Student: The target is a PemK-like protein from Sutterellaceae.

Target sequence: MTSDSTAKFEEPQLYDVWRMPFEYEDQPGVFKNRPVIVGGIDEESVEVFVLSIKVTSHPPRPNYFGEVPILDWKEAGLSKPSTARCSHIARLPKSFFEGQLKYGHLSQRDTSAIEKVLTELGYLL

Starting minibinder: MKKIKKFSPEERDQAERDFEERAQEPLRAVRDNKGNPEAYRAAVRIYRSIDRAYMDLIRRSENA

Backbone model:
Amino acid sequence: MTSDSTAKFEEPQLYDVWRMPFEYEDQPGVFKNRPVIVGGIDEESVEVFVLSIKVTSHPPRPNYFGEVPILDWKEAGLSKPSTARCSHIARLPKSFFEGQLKYGHLSQRDTSAIEKVLTELGYLL
Amino acid sequence: MKKIKKFSPEERDQAERDFEERAQEPLRAVRDNKGNPEAYRAAVRIYRSIDRAYMDLIRRSENA
């Protein structure tokens, strides 16, 4: 097949989709793995800002500012229709990405939609 | 290709629960030791071992 089995630690790039443990805001101290989107990379602190992805069959609701449907979820490496929750962020050391699984990368149209919301939230780099 | 047992939805859910239960303490240690590099790396190593075993299990099941 391919020889990709020899290089597993890629540095995160903006708008990659990775598998990460994420602490639920509703249940402090409880972590669950979920897909996240790399929303920002801080080279000075060597940290990565990630946005959580929620698997959902519902469209974004008007009262949930910061939710963006991921239209090209298969291309991004996701197995189900999903929503980016751009207001649900975490900071992770860049080094924590070594050993994590990369699912893929957002399509251009999904990236553009998320950039717009991150700008509205004041998070865009 | 030879047949490989594929997880039912229930079996996959159980494997995920087992993983999540085992991963909680190492992940709390990762979060709580950000100011202690040696404890942080030790906690990450424990988490990685648990996570890799789980991911290998799921990948073998999905390739069935």

All structures and binding effects here are computed predictions, plausible perhaps, but not measured.

What does L27Y+R48L do to the binder?

Tutor: The predicted effect is negative. Binder L27 rests against target P21 and F31, while binder R48 hydrogen-bonds to target Q100 and the backbone of F96 and E98. Leucine's side chain cannot make those bonds, and tyrosine may crowd the nonpolar patch. The mutant has no reliable placement, so these reasons are inferences.

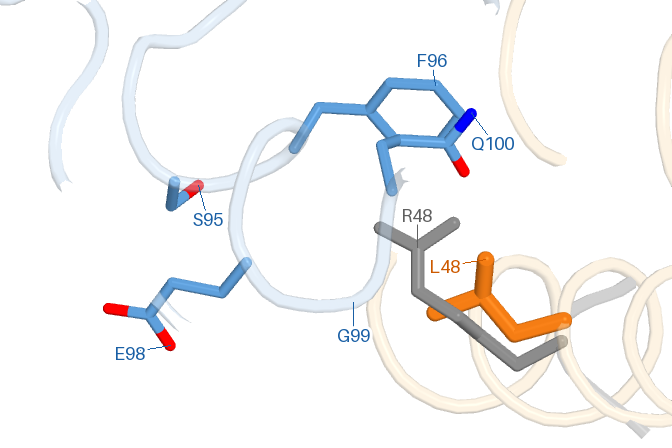
R48L overlaid on the parent pose near target F96, E98 and Q100, with the old side chain gray, the new one orange and target residues blue. The close-ups each come from a single predicted structure, whose polar contacts are dashed; a bond that most other predictions lack is treated as absent in the text.

Student: What about Y47R+R59M?

Tutor: It is predicted to be severely damaging. Binder Y47 lies against target P21 and F96 and hydrogen-bonds to N33, whereas binder R59 has no lasting contact. No clear binding mode remains, plausibly because a charge replaces a ring on a hydrophobic surface.

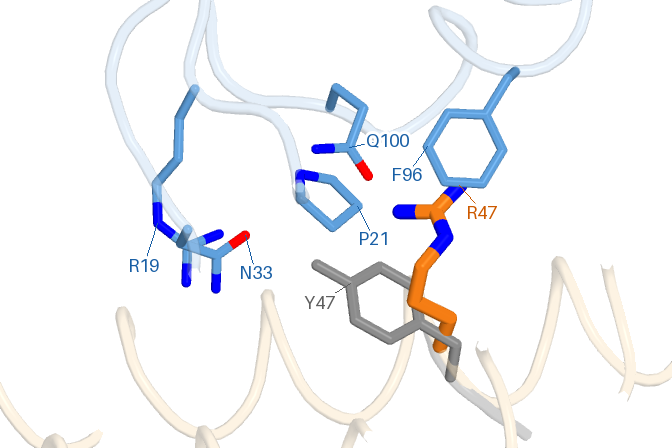
Y47R superimposed on the parent pose beside target P21, N33 and F96.

Student: How does E20Y+R48F+M55K fare?

Tutor: It is predicted to bind much more weakly. In the parent sequence, binder E20 touches target K32 and binder M55 touches target R19. The mutations remove an acid near one positive residue, add a positive charge near another and give up binder R48's hydrogen bonds. Any could matter, and the new contacts are uncertain.

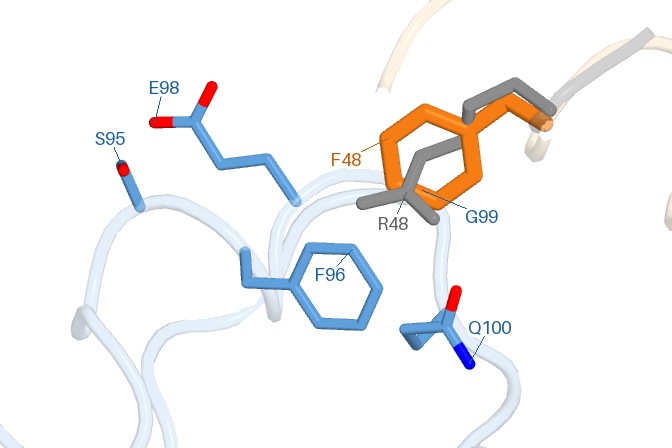
R48F laid onto the parent pose near target F96, E98 and Q100.

Student: And E20Q+R31F+Y47P?

Tutor: The modelled interface deteriorates sharply, leaving no dependable arrangement. Phenylalanine cannot reproduce binder R31's salt bridge to target E23, and E20Q neutralizes the acid beside target K32. Proline removes the ring at binder position 47 and probably disturbs the second helix too.

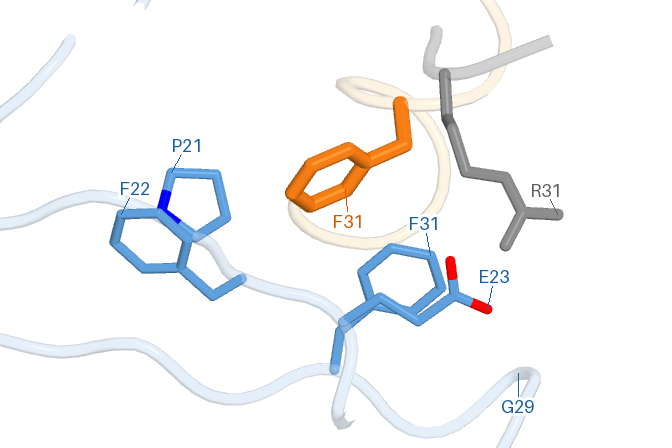
R31F near target E23 and F31.

Student: What happens with Q24F+L27K?

Tutor: It is expected to reduce affinity greatly. Both residues sit on the binder's first helix and touch target F31, with Q24 also hydrogen-bonding to its backbone. The mutant's position is unresolved, but phenylalanine lacks that bonding group, and lysine likely suits the nonpolar target P21 and F31 poorly.

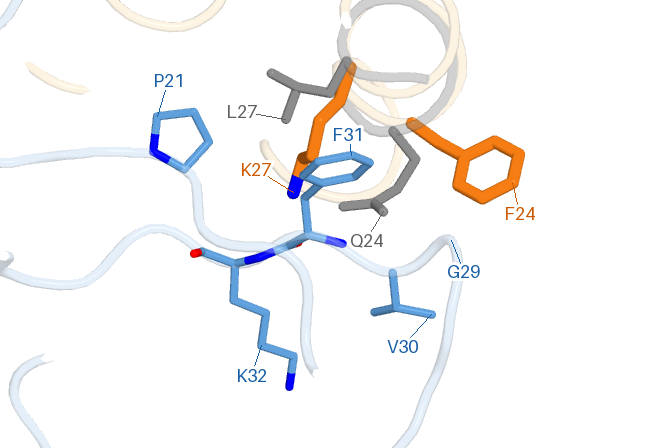
Q24F+L27K overlaid on the parent pose around target P21 and F31.

Student: What is predicted for R31T+Y47D?

Tutor: A strongly negative effect, with no settled docking. Threonine cannot form the salt bridge to target E23. Aspartate is short and costly to strip of water, so it is probably a poor substitute for a ring covering target P21 and F96.

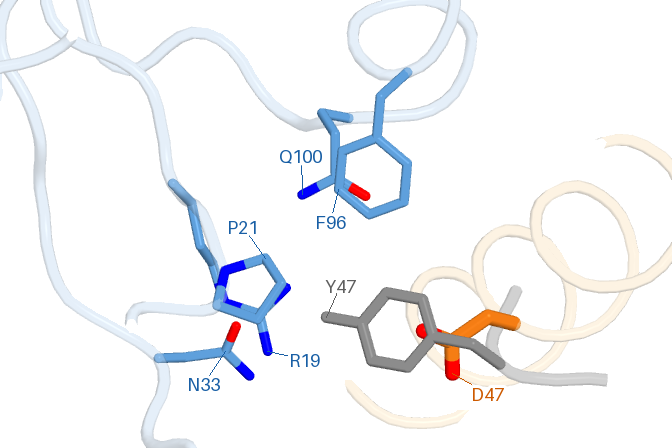
Y47D placed on the parent pose beside target P21, N33 and F96.

Student: How about R31N+R48V?

Tutor: This mutant is predicted to bind far more weakly. The two binder arginines reach from separate helices, one to target E23 and the other to the target stretch from F96 to Q100. Shorter, uncharged side chains presumably release both attachments, although their own contacts cannot be assigned.

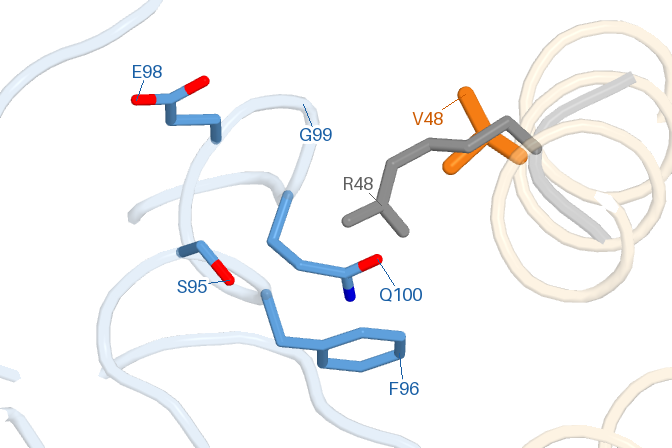
R48V overlaid on the parent pose near target F96, E98 and Q100.

Student: What does E20Y+Q24V+R31D do?

Tutor: It is predicted to be highly damaging. These first-helix residues originally meet target K32, F31 and E23, respectively. No trustworthy complex emerges, perhaps because valine forfeits the backbone hydrogen bond and aspartate turns attraction to target E23 into repulsion.

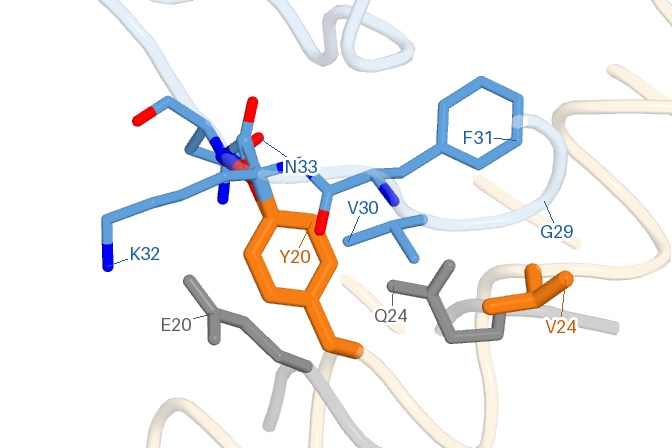
E20Y+Q24V alongside target F31, K32 and N33.

Student: And E20P+V30A+Y47W?

Tutor: The modelled interface deteriorates greatly, and the binder's orientation becomes uncertain. Proline may distort the first helix opposite target K32, while alanine offers target F96 less surface than binder V30 does. Tryptophan stays aromatic but is bulkier than tyrosine and lacks its hydroxyl. Its own effect cannot be separated from the others.

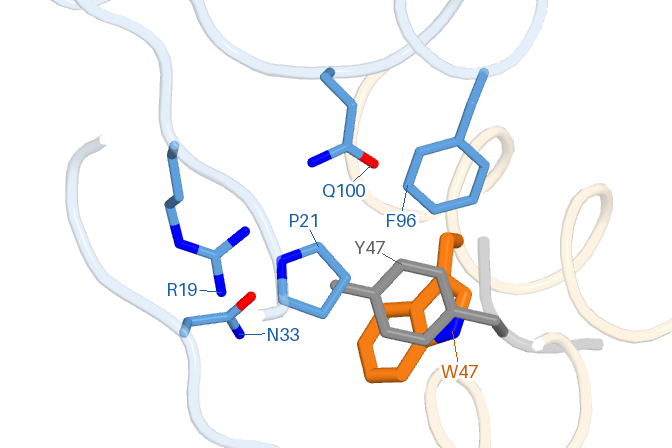
Y47W superimposed on the parent pose near target P21, N33 and F96.

Student: How does V30I+R31Y compare?

Tutor: It is expected to reduce affinity sharply. Isoleucine adds just one carbon beside target F96, whereas tyrosine removes the charge paired with target E23. The lost salt bridge seems the likelier cause, but without a reliable structure, crowding remains possible.

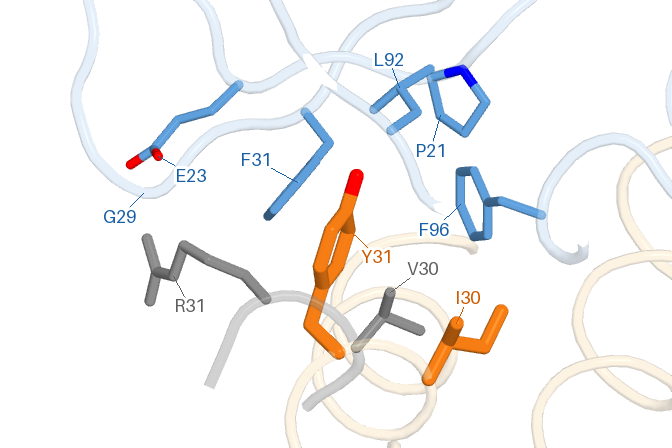
V30I+R31Y with target E23, F31 and F96.

Student: What about Q24L+R31W+Y54Q?

Tutor: The predicted effect is strongly negative, with no convincing placement. Binder Y54 only grazes target R19, but binder Q24 and R31 make polar links to target F31 and E23. Hydrophobic replacements apparently fail to compensate for those links, even beside an aromatic target residue.

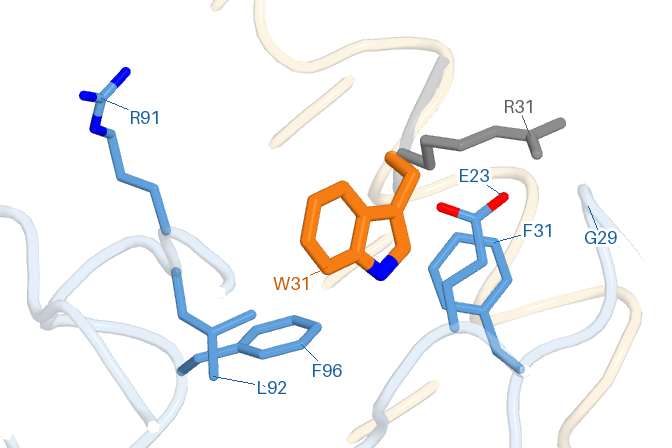
R31W near target E23, F31 and F96.

Student: What comes of F19Y+R31N+Y47E?

Tutor: Much weaker binding is predicted, so the starting design remains the parent sequence. F19Y adds a hydroxyl to a ring touching target N33, R31N gives up the salt bridge to target E23, and Y47E brings charge to target P21 and F96. The latter two look more disruptive, though the new geometry is undetermined.

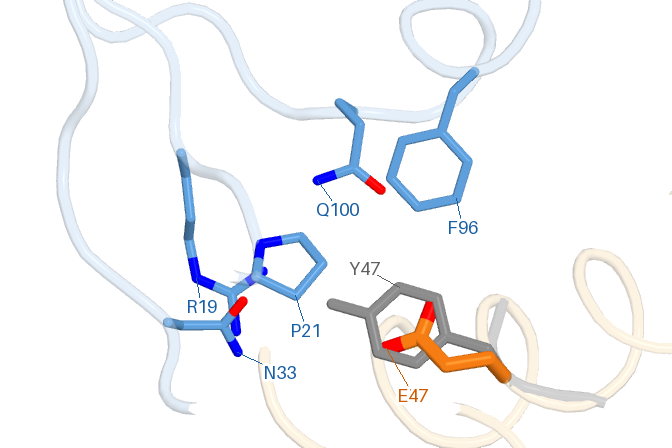
Y47E laid onto the parent pose beside target P21, N33 and F96.

Student: And K2E+V44I+M55R?

Tutor: It is predicted to be advantageous and becomes the parent sequence. Binder I44 keeps valine's contact with target F96 and also reaches P93. Binder position 55 leaves target R19 to hydrogen-bond with Q100, while position 2 has no steady contact either way.

The binder also shifts. Its E16 forms a salt bridge with target R19, its L27 meets target F96, and its V30 meets target P93. In exchange, binder F19 loses its packing and Y47 its hydrogen bond with target N33, and binder R48 loses its bond to the target F96 backbone. The gain may come from this overall reseating, and no single mutation can be credited.

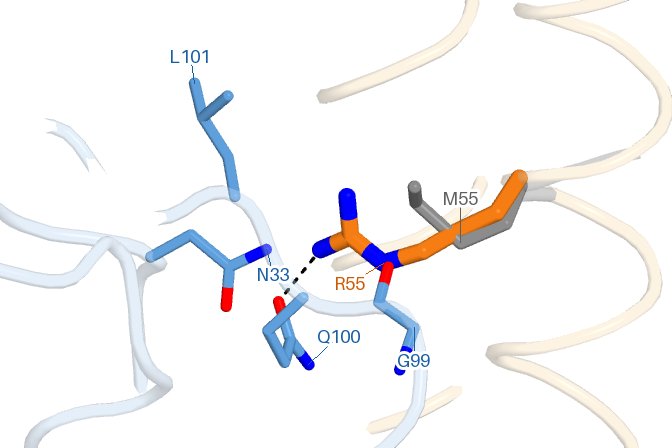
M55R near target G99 and Q100, with the old binder laid onto the new pose.

Student: What does R12K+D51N do?

Tutor: The modelled interface improves, and both mutations are kept. Binder position 12 makes no lasting contact before or after. Binder D51 hydrogen-bonds to target Q100 in the parent sequence, whereas N51 only brushes E98, G99 and Q100.

Elsewhere, binder E16 and E20 gain contact with target N33, E16 including a hydrogen bond, while binder R31, K34 and Y40 lose links to target F31, R91 and E47, respectively. Removing a negative charge near target E98 might help, but the contacts do not clearly explain the gain.

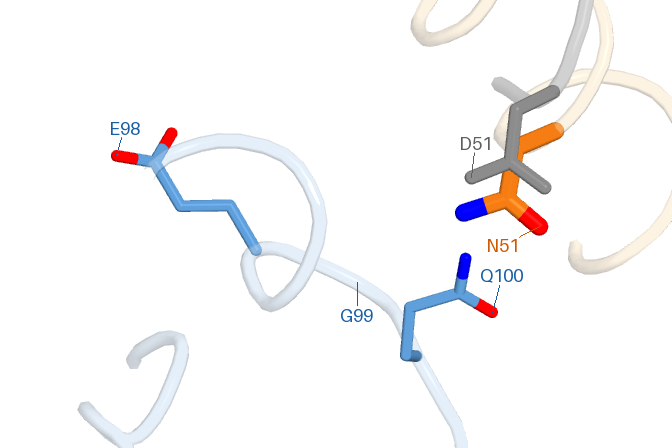
D51N beside target E98, G99 and Q100.

Student: How about Q24N+I44V?

Tutor: This mutant is predicted to bind more tightly and takes over as the parent sequence. Binder N24 retains the hydrogen bond to the target F31 backbone without glutamine's packing. The restored binder V44 touches target F96 but no longer P93. Binder R48 now leans on target F96, and binder E20 loses its packing against target N33. A shorter amide may make the same bond with less flexibility to lose, though neither mutation is tested alone.

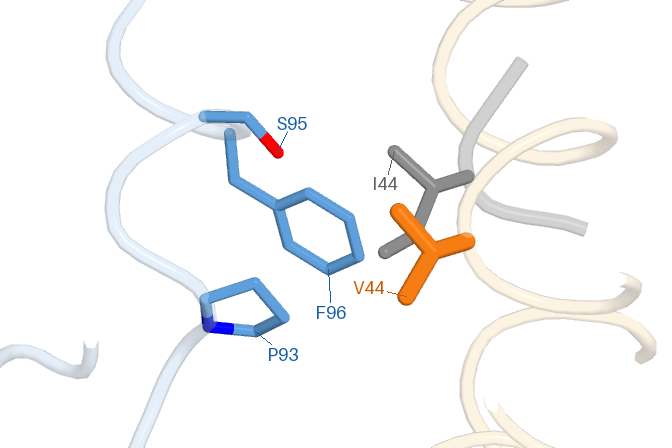
I44V next to target P93, S95 and F96.

Student: What happens with L27I+R28E+Y40R?

Tutor: It is predicted to be severely damaging and is not kept. Binder L27 touches target P21, F31 and F96, binder R28 bonds to the target G29 backbone, and binder Y40 again bonds to target E47. The mutant cannot be placed reliably. Isoleucine's different branching may fit poorly, glutamate cannot donate arginine's hydrogen bond, and arginine may not reproduce tyrosine's geometry.

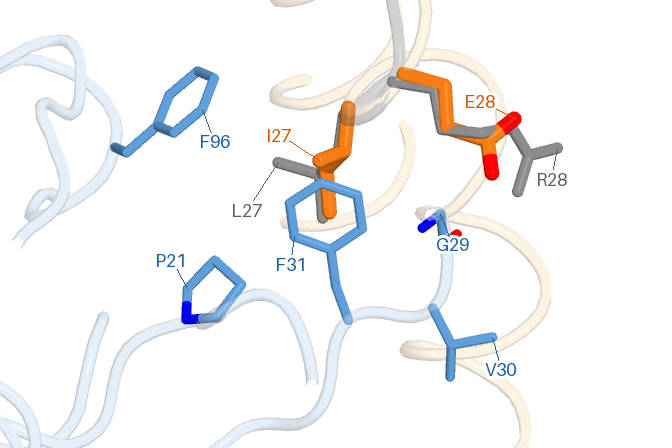
L27I+R28E overlaid on the parent pose near target P21, G29, F31 and F96.

Student: And E20D+R48Q+R55Q?

Tutor: It is expected to reduce affinity greatly, so the parent sequence stays. Binder D20 still touches target K32 but lacks glutamate's bond to the N33 backbone, and binder E16 loses target N33 too. Binder R48 lies against target S95 and F96 and forms a salt bridge with E98, whereas Q48 merely skims S95 and E98. Binder R55's contact with target G99 likewise fades with glutamine. All three replacements are shorter, suggesting that reach matters.

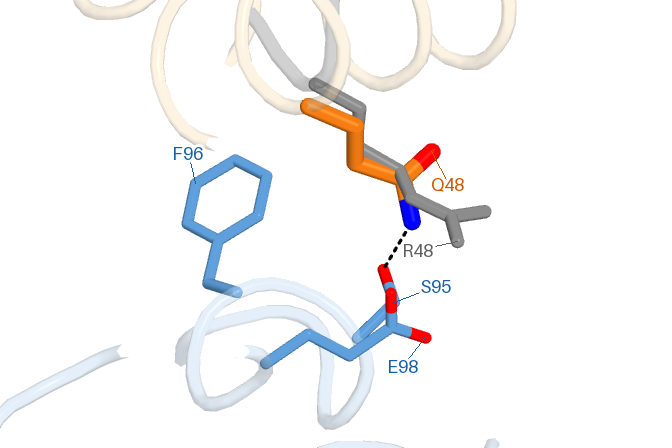
R48Q beside target S95, F96 and E98.

Student: Which design is best overall?

Tutor: The one carrying K2E+R12K+Q24N+D51N+M55R. It is predicted to bind far more tightly than the start, with a confidently modelled interface.

Its sequence: MEKIKKFSPEEKDQAERDFEERANEPLRAVRDNKGNPEAYRAAVRIYRSINRAYRDLIRRSENA

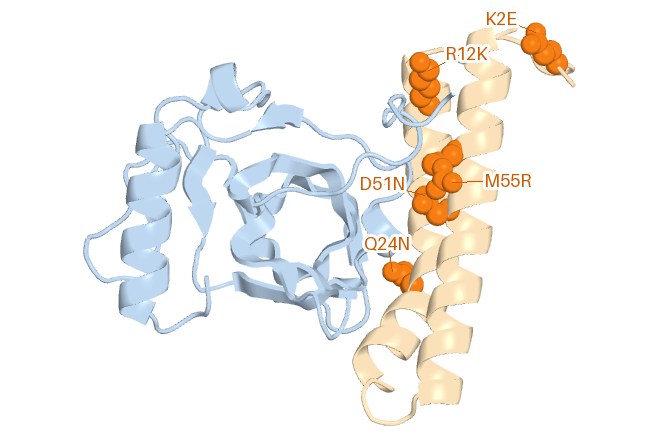
The final complex, with the target pale blue, the binder pale orange and side chains that differ from the start as orange spheres.

Student: What does this target want from a binder?

Tutor: The predictions favor a hydrophobic center, with binder L27, V30, V44 and Y47 covering target P21, F31, P93 and F96. That suggests aliphatic side chains at the first three positions and tyrosine at 47.

Around it, they favor complementary charges: binder E16 with target R19, binder R31 with target E23, binder K34 with target E47, and binder R48 with target E98. The target's backbone offers further hydrogen bonds at N33, F31, G29 and E98, taken respectively by binder E20, N24, R28 and N51. Binder Y40 bonds to target E47, and binder R55 reaches target G99.

Because the mutations always come in groups, rules for single positions remain inferences. Still, the predictions argue against charges at binder positions 27 and 47, proline within the helices and nonpolar residues at 24. They favor keeping glutamate at 20 and the long arginines at 31 and 48.